Fitting a helical minibinder to a DUF559 domain

This site poses a problem of mixed chemistry. A target helix exposes hydrocarbon and aromatic side chains among charged ones, with acidic groups and bare backbone nearby. A binder has to cover the greasy surface without burying polar groups that then lack a partner.

The target is a DUF559 domain-containing protein from a marine sediment metagenome: MRQSRQQRTPTTEPMENELSQFHGLVNEALDMAGIAHEDEYPISVGGKDYQLDCWLPEYYACVEADGKGHTGKLRKDKVRDALLDSAGIPTLRITQKMVDSNSAEELAVHLRLWVLSIFGTIDERRKRRENRDAMWD

The starting binder has 91 residues: MKLFKLSEKELKEWVKKILYQVFKDFKKENGIDFSYTNSSLSEFLWEFYEKLKKLFKEQGLDVSNFEFLENIIQSVKKEIYEEFNEERKKQ

Folding the sequences together gives this model.
């Protein structure tokens, strides 16, 4: 049996997939938290297409790297997060303020606190998405 | 005011008390269906995290308290979920 999985980074990463430096810091915190993630993940929910900064398959949730001084206060961000949440996909936004005030290790604690606090089983939340998608079709 | 160094039991009770209040405040502001408001919960958990970080720094806590914290969160979440279900039965 393999021990705990950690995402490996090869020594020669492709340059075509340029993540922002801020997104890289969020990924570092996710790695330290032991949380598997997929970057720039495309998803379709209720007939709309989204690109998630970090998809968390083990928790059916996402993390957004919100590094432009926004704290998730833009109306469009709040509407997006509410729509995804209502379809069973909650969002945690990591802001520049959080990164300025915390090391990657400290952010990893926050990330683990959040994923442990999510209400609703993955099966229940996946069903909400399936119902939402069926209505749109 | 600086806190005196707490025993492990006292720290657990303090963390549980604060986390429980955070979840109750969240429920009071956001209604009874937590599953639709998980994204909004993050702001409340950030406030808790900042208080916890300050407490950990004052107590000199190490990495082993990470598991301790996870157990407390799971316990508090279960208690709040049970209270929510009892409230729904009264409707």
């Amino acid at each position: 049996m393999r021990q705990s999985r950690q995402q490996r980074t090869p020594t020669t990463e492709p340059m075509e997939n340029e993540l922002s430096q801020f997104h890289g810091l969020v990924n570092e915190a996710l790695d330290m938290a032991g949380i598997a993630h997929e970057d720039e993940y495309p998803i379709s929910v209720g007939g709309k297409d989204y690109q998630l900064d970090c998809w968390l398959p083990e928790y059916y949730a996402c993390v957004e790297a919100d590094g432009k001084g926004h704290t998730g206060k833009l109306r469009k961000d709040k509407v997006r997060d509410a729509l995804l949440d209502s379809a069973g996909i909650p969002t945690l936004r990591i802001t520049q303020k959080m990164v300025d005030s915390n090391s990657a290790e400290e952010l990893a604690v926050h990330l683990r606190l959040w994923v442990l606090s999510i209400f609703g089983t993955i099966d229940e939340r996946r069903k909400r998405r399936e119902n939402r998608d069926a209505m749109w079709d | 005011m600086k806190l005196f160094k707490l025993s492990e039991k006292e720290l657990k009770e303090w963390v549980k008390k604060i986390l429980y209040q955070v979840f109750k405040d969240f429920k009071k502001e956001n209604g009874i269906d937590f599953s639709y408001t998980n994204s909004s919960l993050s702001e409340f958990l950030w406030e808790f995290y900042e208080k916890l970080k300050k407490l950990f720094k004052e107590q000199g806590l190490d990495v082993s308290n990470f598991e301790f914290l996870e157990n407390i969160i799971q316990s508090v979440k279960k208690e709040i979920y049970e209270e929510f279900n009892e409230e729904r039965k009264k409707q």

The structures and binding effects here are presumably sensible guesses from a structure prediction model, and none is a measurement. Each design is built on, and compared with, the best so far, called the template. Edits carry forward only when a design becomes the template. Edited residues always belong to the binder, and the partners they touch belong to the target.

Q: What do E50F and K77D do? Glu50, in helix 2, grazes Asn102. Lys77, in helix 3, hydrogen-bonds to the backbone of Leu116 and Ile118 and rests against Ser117 and Phe119.

A: The pair is predicted to impair binding severely, and no reliable complex emerges. Aspartate may be repelled by the backbone carbonyls that lysine approaches, though the bulky Phe50 could also contribute.

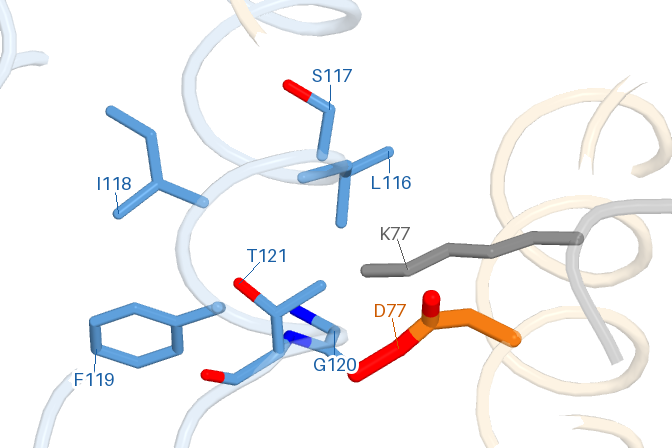
K77D near target Leu116 to Phe119, with the old side chain in gray, the new one in orange and target residues in blue. Each close-up shows one of several predicted models, with close polar atoms joined by dashes; the text follows the consensus of the predictions, so the two can differ.

Q: How do S39D and E70D fare? Ser39, in helix 2, hydrogen-bonds to Asp85 and the backbone of Thr91. Glu70, in helix 3, forms a salt bridge with Arg112 and touches Leu116.

A: Predicted binding is greatly impaired, with no dependable placement. Asp39 would bring negative charge up against target Asp85, and the shorter Asp70 may struggle to reach its arginine.

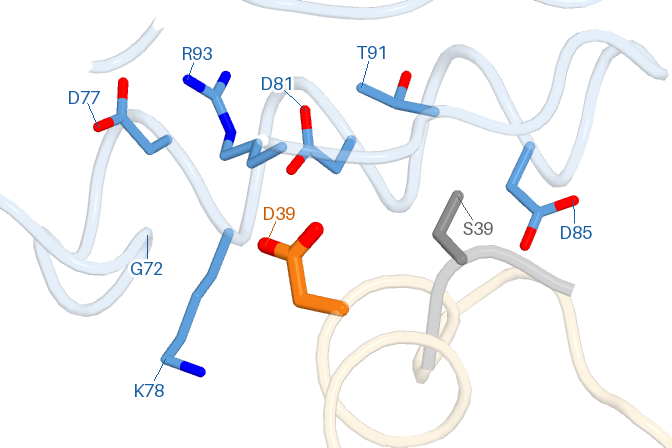
S39D, laid onto the template's pose, near target Asp81, Asp85 and Thr91.

Q: What about S42R with E70R? Ser42, in helix 2, lightly brushes Leu92, His110 and Trp114, while Glu70 pairs with Arg112.

A: These edits are predicted to impair binding heavily, leaving the docking uncertain. Arg70 would face a like charge, and Arg42 may be too large for the space serine occupies.

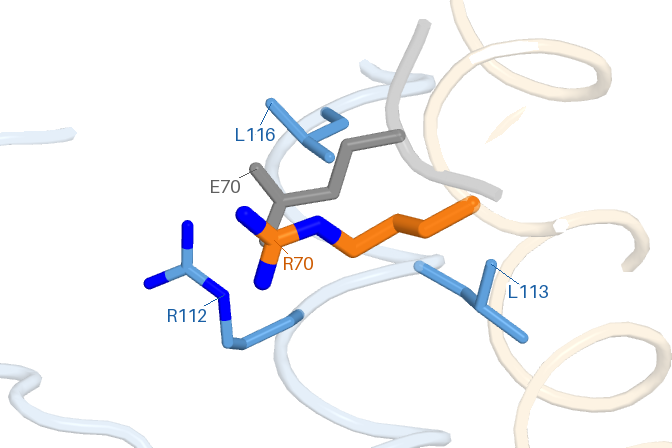
E70R, laid onto the template's pose, near target Arg112, Leu113 and Leu116.

Q: What follows from I73L and K77I? Ile73, in helix 3, lies against Leu113, and Lys77 bonds to the backbone of Leu116 and Ile118.

A: A large impairment of binding is predicted, and the model finds no convincing arrangement. Either new side chain might fit poorly, but there are no trustworthy contacts to explain the result.

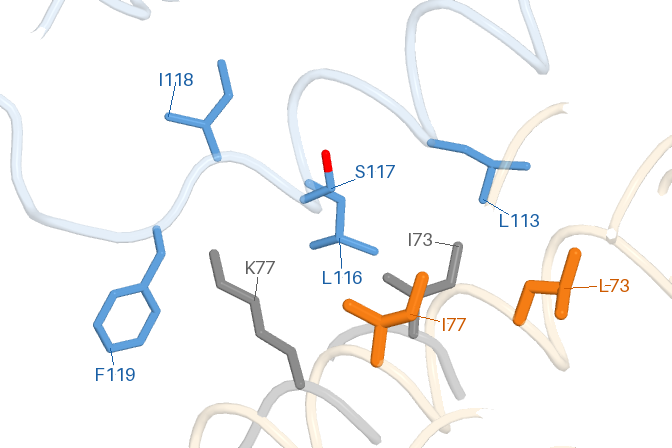
I73L and K77I near target Leu113 and Leu116 to Phe119.

Q: What is the effect of S35K and F48K? Ser35, in a loop, hydrogen-bonds to Arg128. Phe48, in helix 2, leans on Leu113.

A: Binding is predicted to be much impaired, without a settled complex. Lys35 may repel the arginine, while Lys48 would put a charge where a ring covers hydrocarbon.

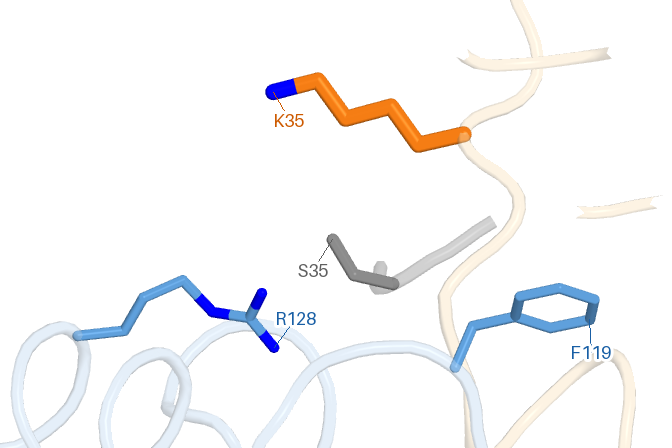
S35K, laid onto the template's pose, near target Phe119 and Arg128.

Q: How does the binder respond to L41N and K77E? Leu41, in helix 2, and Lys77 both contact Ser117 and Phe119, and the lysine also bonds to nearby backbone.

A: The model predicts sharply impaired binding and cannot place the binder with confidence. A second acid at 77 again suggests trouble with the target's carbonyls, although polar Asn41 may also disturb the packing.

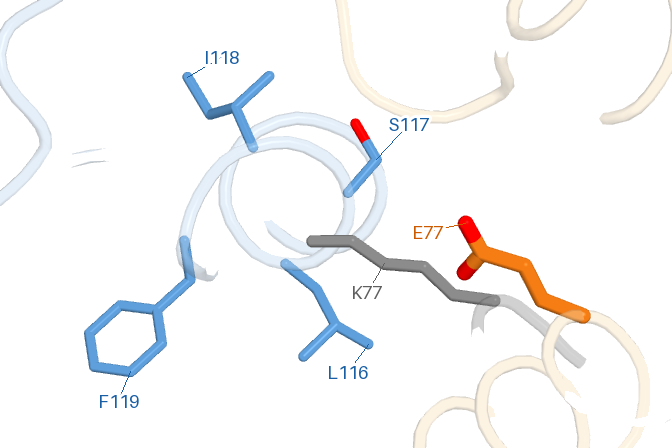
K77E near target Leu116, Ser117, Ile118 and Phe119.

Q: What comes of L41M and Y49F? Leu41 touches Ser117 and Phe119. Tyr49, in helix 2, lies across Glu106, Val109, His110 and Leu113 and hydrogen-bonds to the Glu106 backbone.

A: This design is predicted to improve binding and becomes the template. Met41 has no lasting target contact, while Phe49 stays against Glu106, Val109 and His110. The binder's Glu50 gains a hydrogen bond to target Asn102. Perhaps the tyrosine's bond does not repay the cost of taking its hydroxyl out of water, though either edit could be responsible.

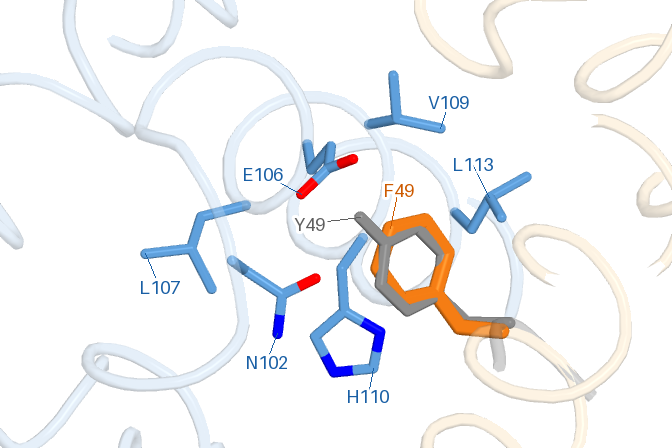
Y49F near target Glu106, Val109, His110 and Leu113.

Q: What do F49D and E70D do? Phe49 covers Glu106, Val109 and His110, and Glu70 meets Arg112 and Leu116.

A: They are predicted to impair binding greatly, and no credible complex forms. Asp49 would replace a broad nonpolar face with a charge beside target Glu106. The shortened acid at 70 may add to the damage.

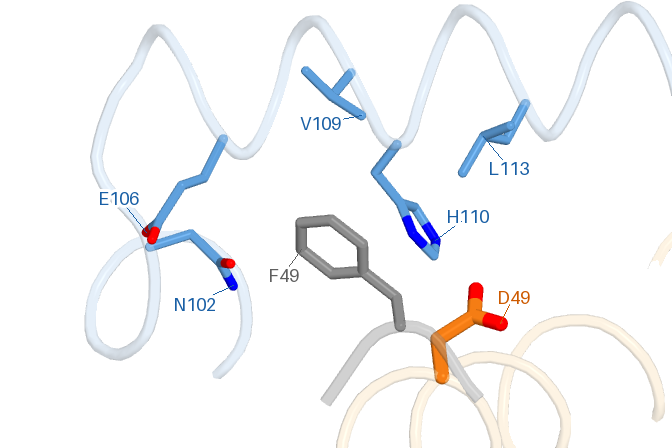
F49D near target Glu106, Val109 and His110.

Q: How do N38D and S39E fare? At the start of helix 2, Asn38 touches Pro90, Ile118 and Phe119 and hydrogen-bonds to the Phe119 backbone. Both old residues bond to Asp85 through their own backbone, and Ser39 also bonds to the Thr91 backbone.

A: Predicted binding is badly impaired, with the binder's position unresolved. The new acids would crowd target Asp81 and Asp85, and Asp38 lacks the amide that lets asparagine donate a hydrogen bond.

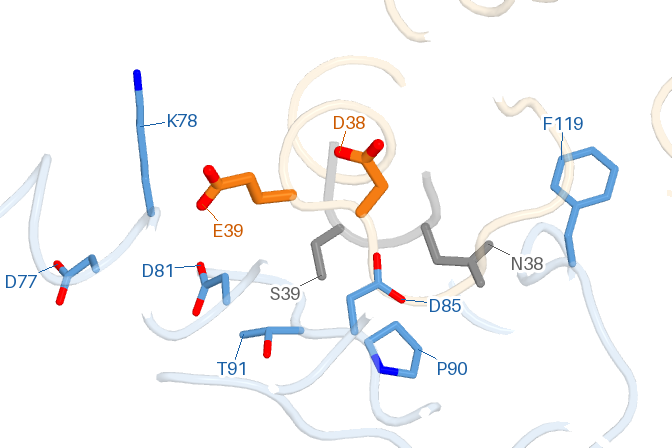
N38D and S39E, laid onto the template's pose, near target Asp81, Asp85, Pro90 and Phe119.

Q: What happens with Y36L and K77V? Tyr36, in a loop, now touches Ser86. Lys77 lies along Leu116, Ser117 and Phe119, retaining its bonds to the target backbone.

A: Together they are predicted to improve binding greatly, giving a new template. Leu36 makes no steady contact, and Val77 only grazes Ser117. The binder's Gln74 now hydrogen-bonds to the target's Leu116 backbone, and its Asn38 backbone to target Trp114. A compact valine may let the helices settle better, which could explain the contrast with the larger isoleucine, but neither edit is tested alone. Lysine's bonds are evidently dispensable.

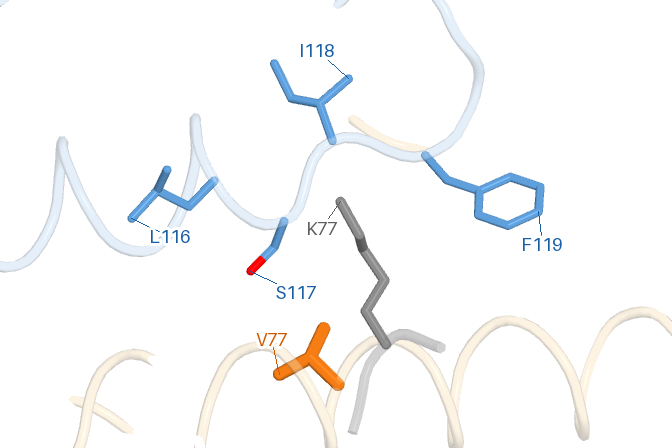
K77V near target Leu116, Ser117, Ile118 and Phe119.

Q: What about S64G and E82K? Ser64, in the loop before helix 3, hydrogen-bonds to Glu105. Glu82, in helix 3, has no regular partner.

A: Predicted binding is essentially unchanged, so the template stays. Gly64 loses touch with the target, but Lys82 reaches Phe119, and the binder's Val63 meets target Glu105 and Glu106. The gains may offset the loss.

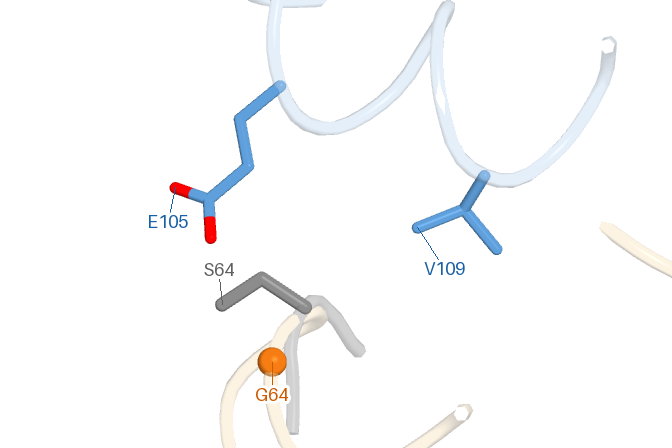
S64G near target Glu105 and Val109.

Q: What follows from E43M and K53L, both in helix 2? Glu43 forms a salt bridge with the target's Lys78. Lys53 forms one with Glu106 and hydrogen-bonds to Asn102 and the Ser101 backbone.

A: The design is predicted to impair binding. Met43 has no steady partner, and Leu53 merely rests on Glu106. The binder's Lys57 takes up a salt bridge to that glutamate, apparently too little to replace the lost polar contacts.

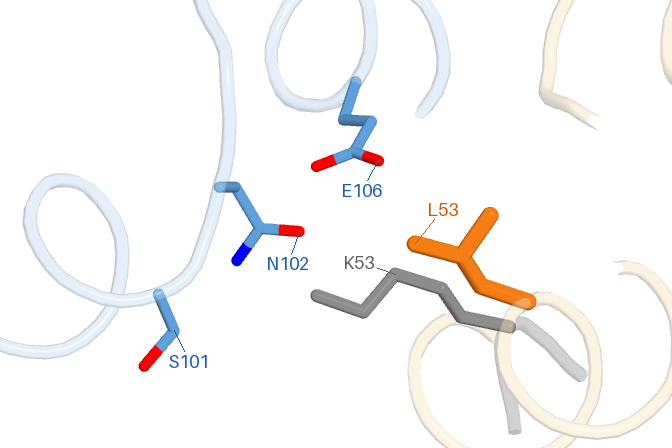
K53L near target Ser101, Asn102 and Glu106.

Q: What is the effect of S64D and K78V? Ser64 bonds to Glu105, while the binder's Lys78, in helix 3, has no consistent target contact.

A: Here the prediction is impaired binding. Neither new residue holds a contact, and the binder's Phe66 leaves target Leu113. Since glycine at 64 is tolerated in its pairing, repulsion from Glu105 is a likelier cause than the missing hydrogen bond, though Val78 may contribute.

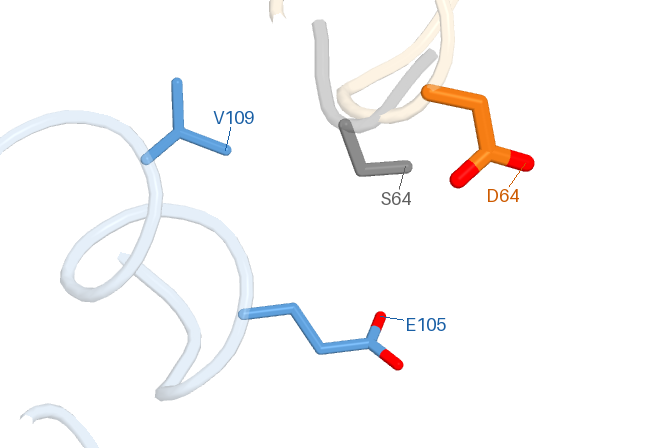
S64D near target Glu105 and Val109.

Q: How do L45I and S64T fare? Leu45, in helix 2, sits against Trp114, and Ser64 bonds to Glu105.

A: Binding is predicted to improve, and both edits enter the template. Ile45 spans Leu113, Trp114 and Ser117. Thr64 gives up the hydrogen bond but contacts both Glu105 and Val109, and the binder's Phe48 returns to target Leu113. Branching close to the backbone may help both side chains cover the target helix.

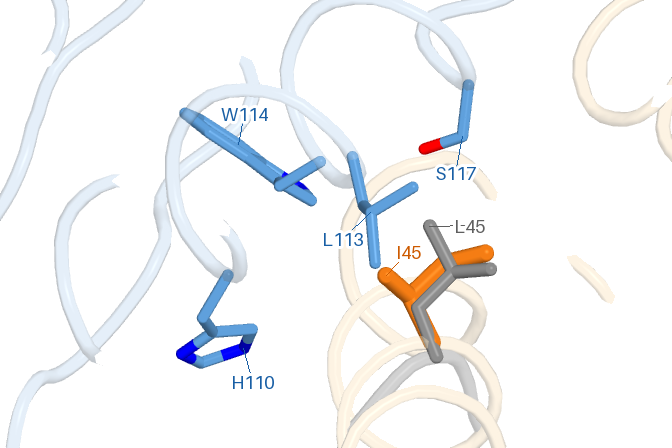
L45I near target Leu113, Trp114 and Ser117.

Q: What comes of F49Y and Y81R? Phe49 now touches Asn102, Glu106, Val109, His110 and Leu113. Tyr81, in helix 3, rests on Phe119.

A: This pair is predicted to impair binding. Tyr49 recovers its bond to the Glu106 backbone and Arg81 still touches Phe119, but the binder's Val63 and Phe66 both lose target Val109. The hydroxyl may shift the packing, consistent with the earlier gain when it is removed.

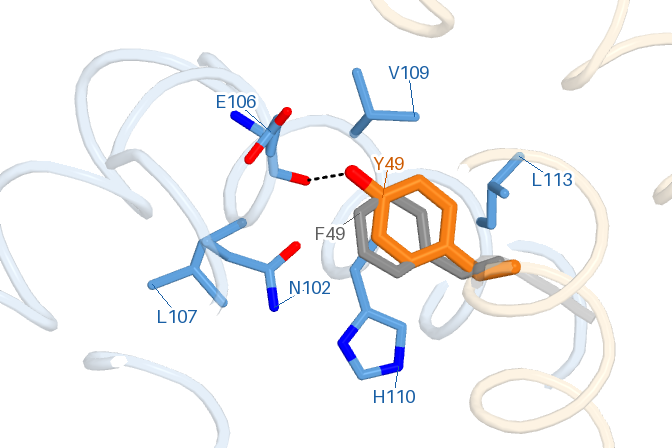
F49Y near target Asn102, Glu106, Val109, His110 and Leu113.

Q: What do Y81R and F84L do? Tyr81 contacts Phe119, while Phe84, further along helix 3, has no steady target partner.

A: Predicted binding stays about level, and the template is retained. Arg81 keeps the Phe119 contact and hydrogen-bonds to the Ser117 backbone, while Leu84 remains uninvolved. Arginine thus seems acceptable here, pointing to Tyr49 as the likelier liability in the previous design.

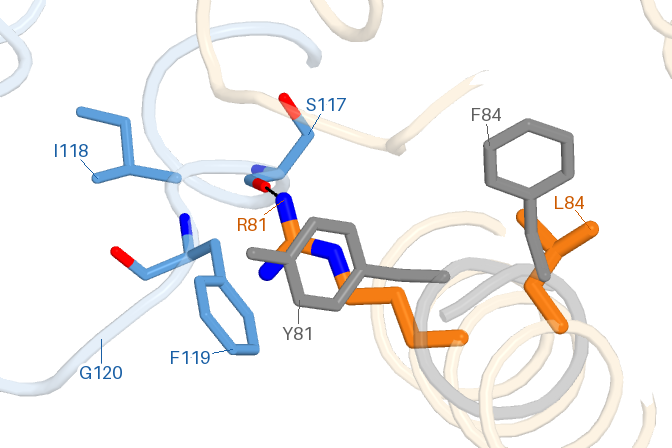
Y81R and F84L, with target Ser117, Ile118, Phe119 and Gly120.

Q: What happens with F49D and K53H? Phe49 lies along the target helix from Glu106 to Leu113, and Lys53 contacts Ser101, Asn102 and Glu106.

A: A severe impairment of binding is predicted, with no secure docking. Asp49 again sets a charge against a partly greasy, partly acidic surface. Histidine, shorter and mostly neutral, is probably a poor substitute for lysine too.

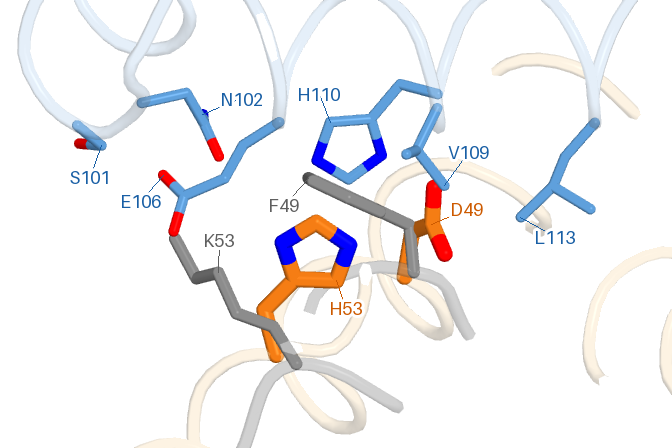
F49D and K53H near target Ser101, Asn102, Glu106, Val109 and His110.

Q: What about E50Q and E70Q? Glu50 hydrogen-bonds to Asn102, and Glu70 pairs with Arg112 while touching Leu116.

A: Little change in binding is predicted, so neither edit is kept. Gln50 preserves the Asn102 bond, and Gln70 hydrogen-bonds to Arg112 and still touches Leu116. Reach and hydrogen bonding may matter more here than negative charge.

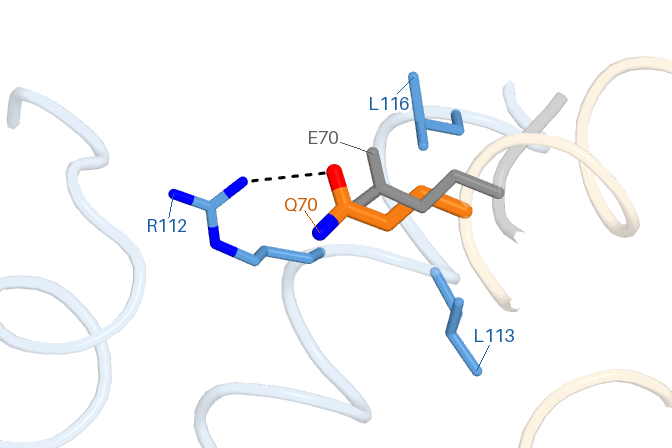
E70Q near target Arg112, Leu113 and Leu116.

The best design carries Y36L, L41M, L45I, Y49F, S64T and K77V. It has a confidently modelled interface and is predicted to improve binding greatly over the start: MKLFKLSEKELKEWVKKILYQVFKDFKKENGIDFSLTNSSMSEFIWEFFEKLKKLFKEQGLDVTNFEFLENIIQSVVKEIYEEFNEERKKQ

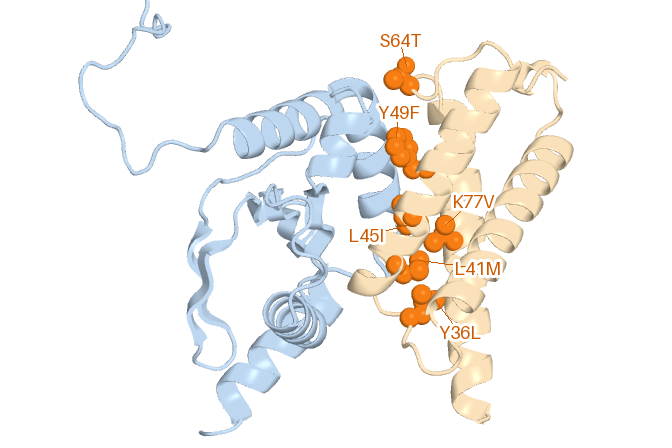
The final complex, with the target pale blue, the binder pale orange and side chains that differ from the start as orange spheres.

Against this target, the predictions favor nonpolar cover along the helix bearing Val109, His110, Leu113 and Trp114. The binder supplies it with Ile45, Trp46, Phe48, Phe49, Phe66 and Ile73, with Thr64 at the edge. A plain aromatic ring is preferred at 49. At 77 the favored choice is a compact valine, with the binder's Gln74 bonding to the target backbone nearby.

Around that core, the predictions favor matched polar groups. The binder's neutral Asn38 and Ser39 suit target Asp85, and its Lys53 suits target Asn102 and Glu106. Glutamate or glutamine at 70 reaches target Arg112, and tyrosine or arginine at 81 covers target Phe119. Acids at binder positions 38, 39, 49, 64 and 77, and arginine or aspartate at 70, appear only in designs with impaired predicted binding. They are best avoided, although paired edits leave each one's share uncertain.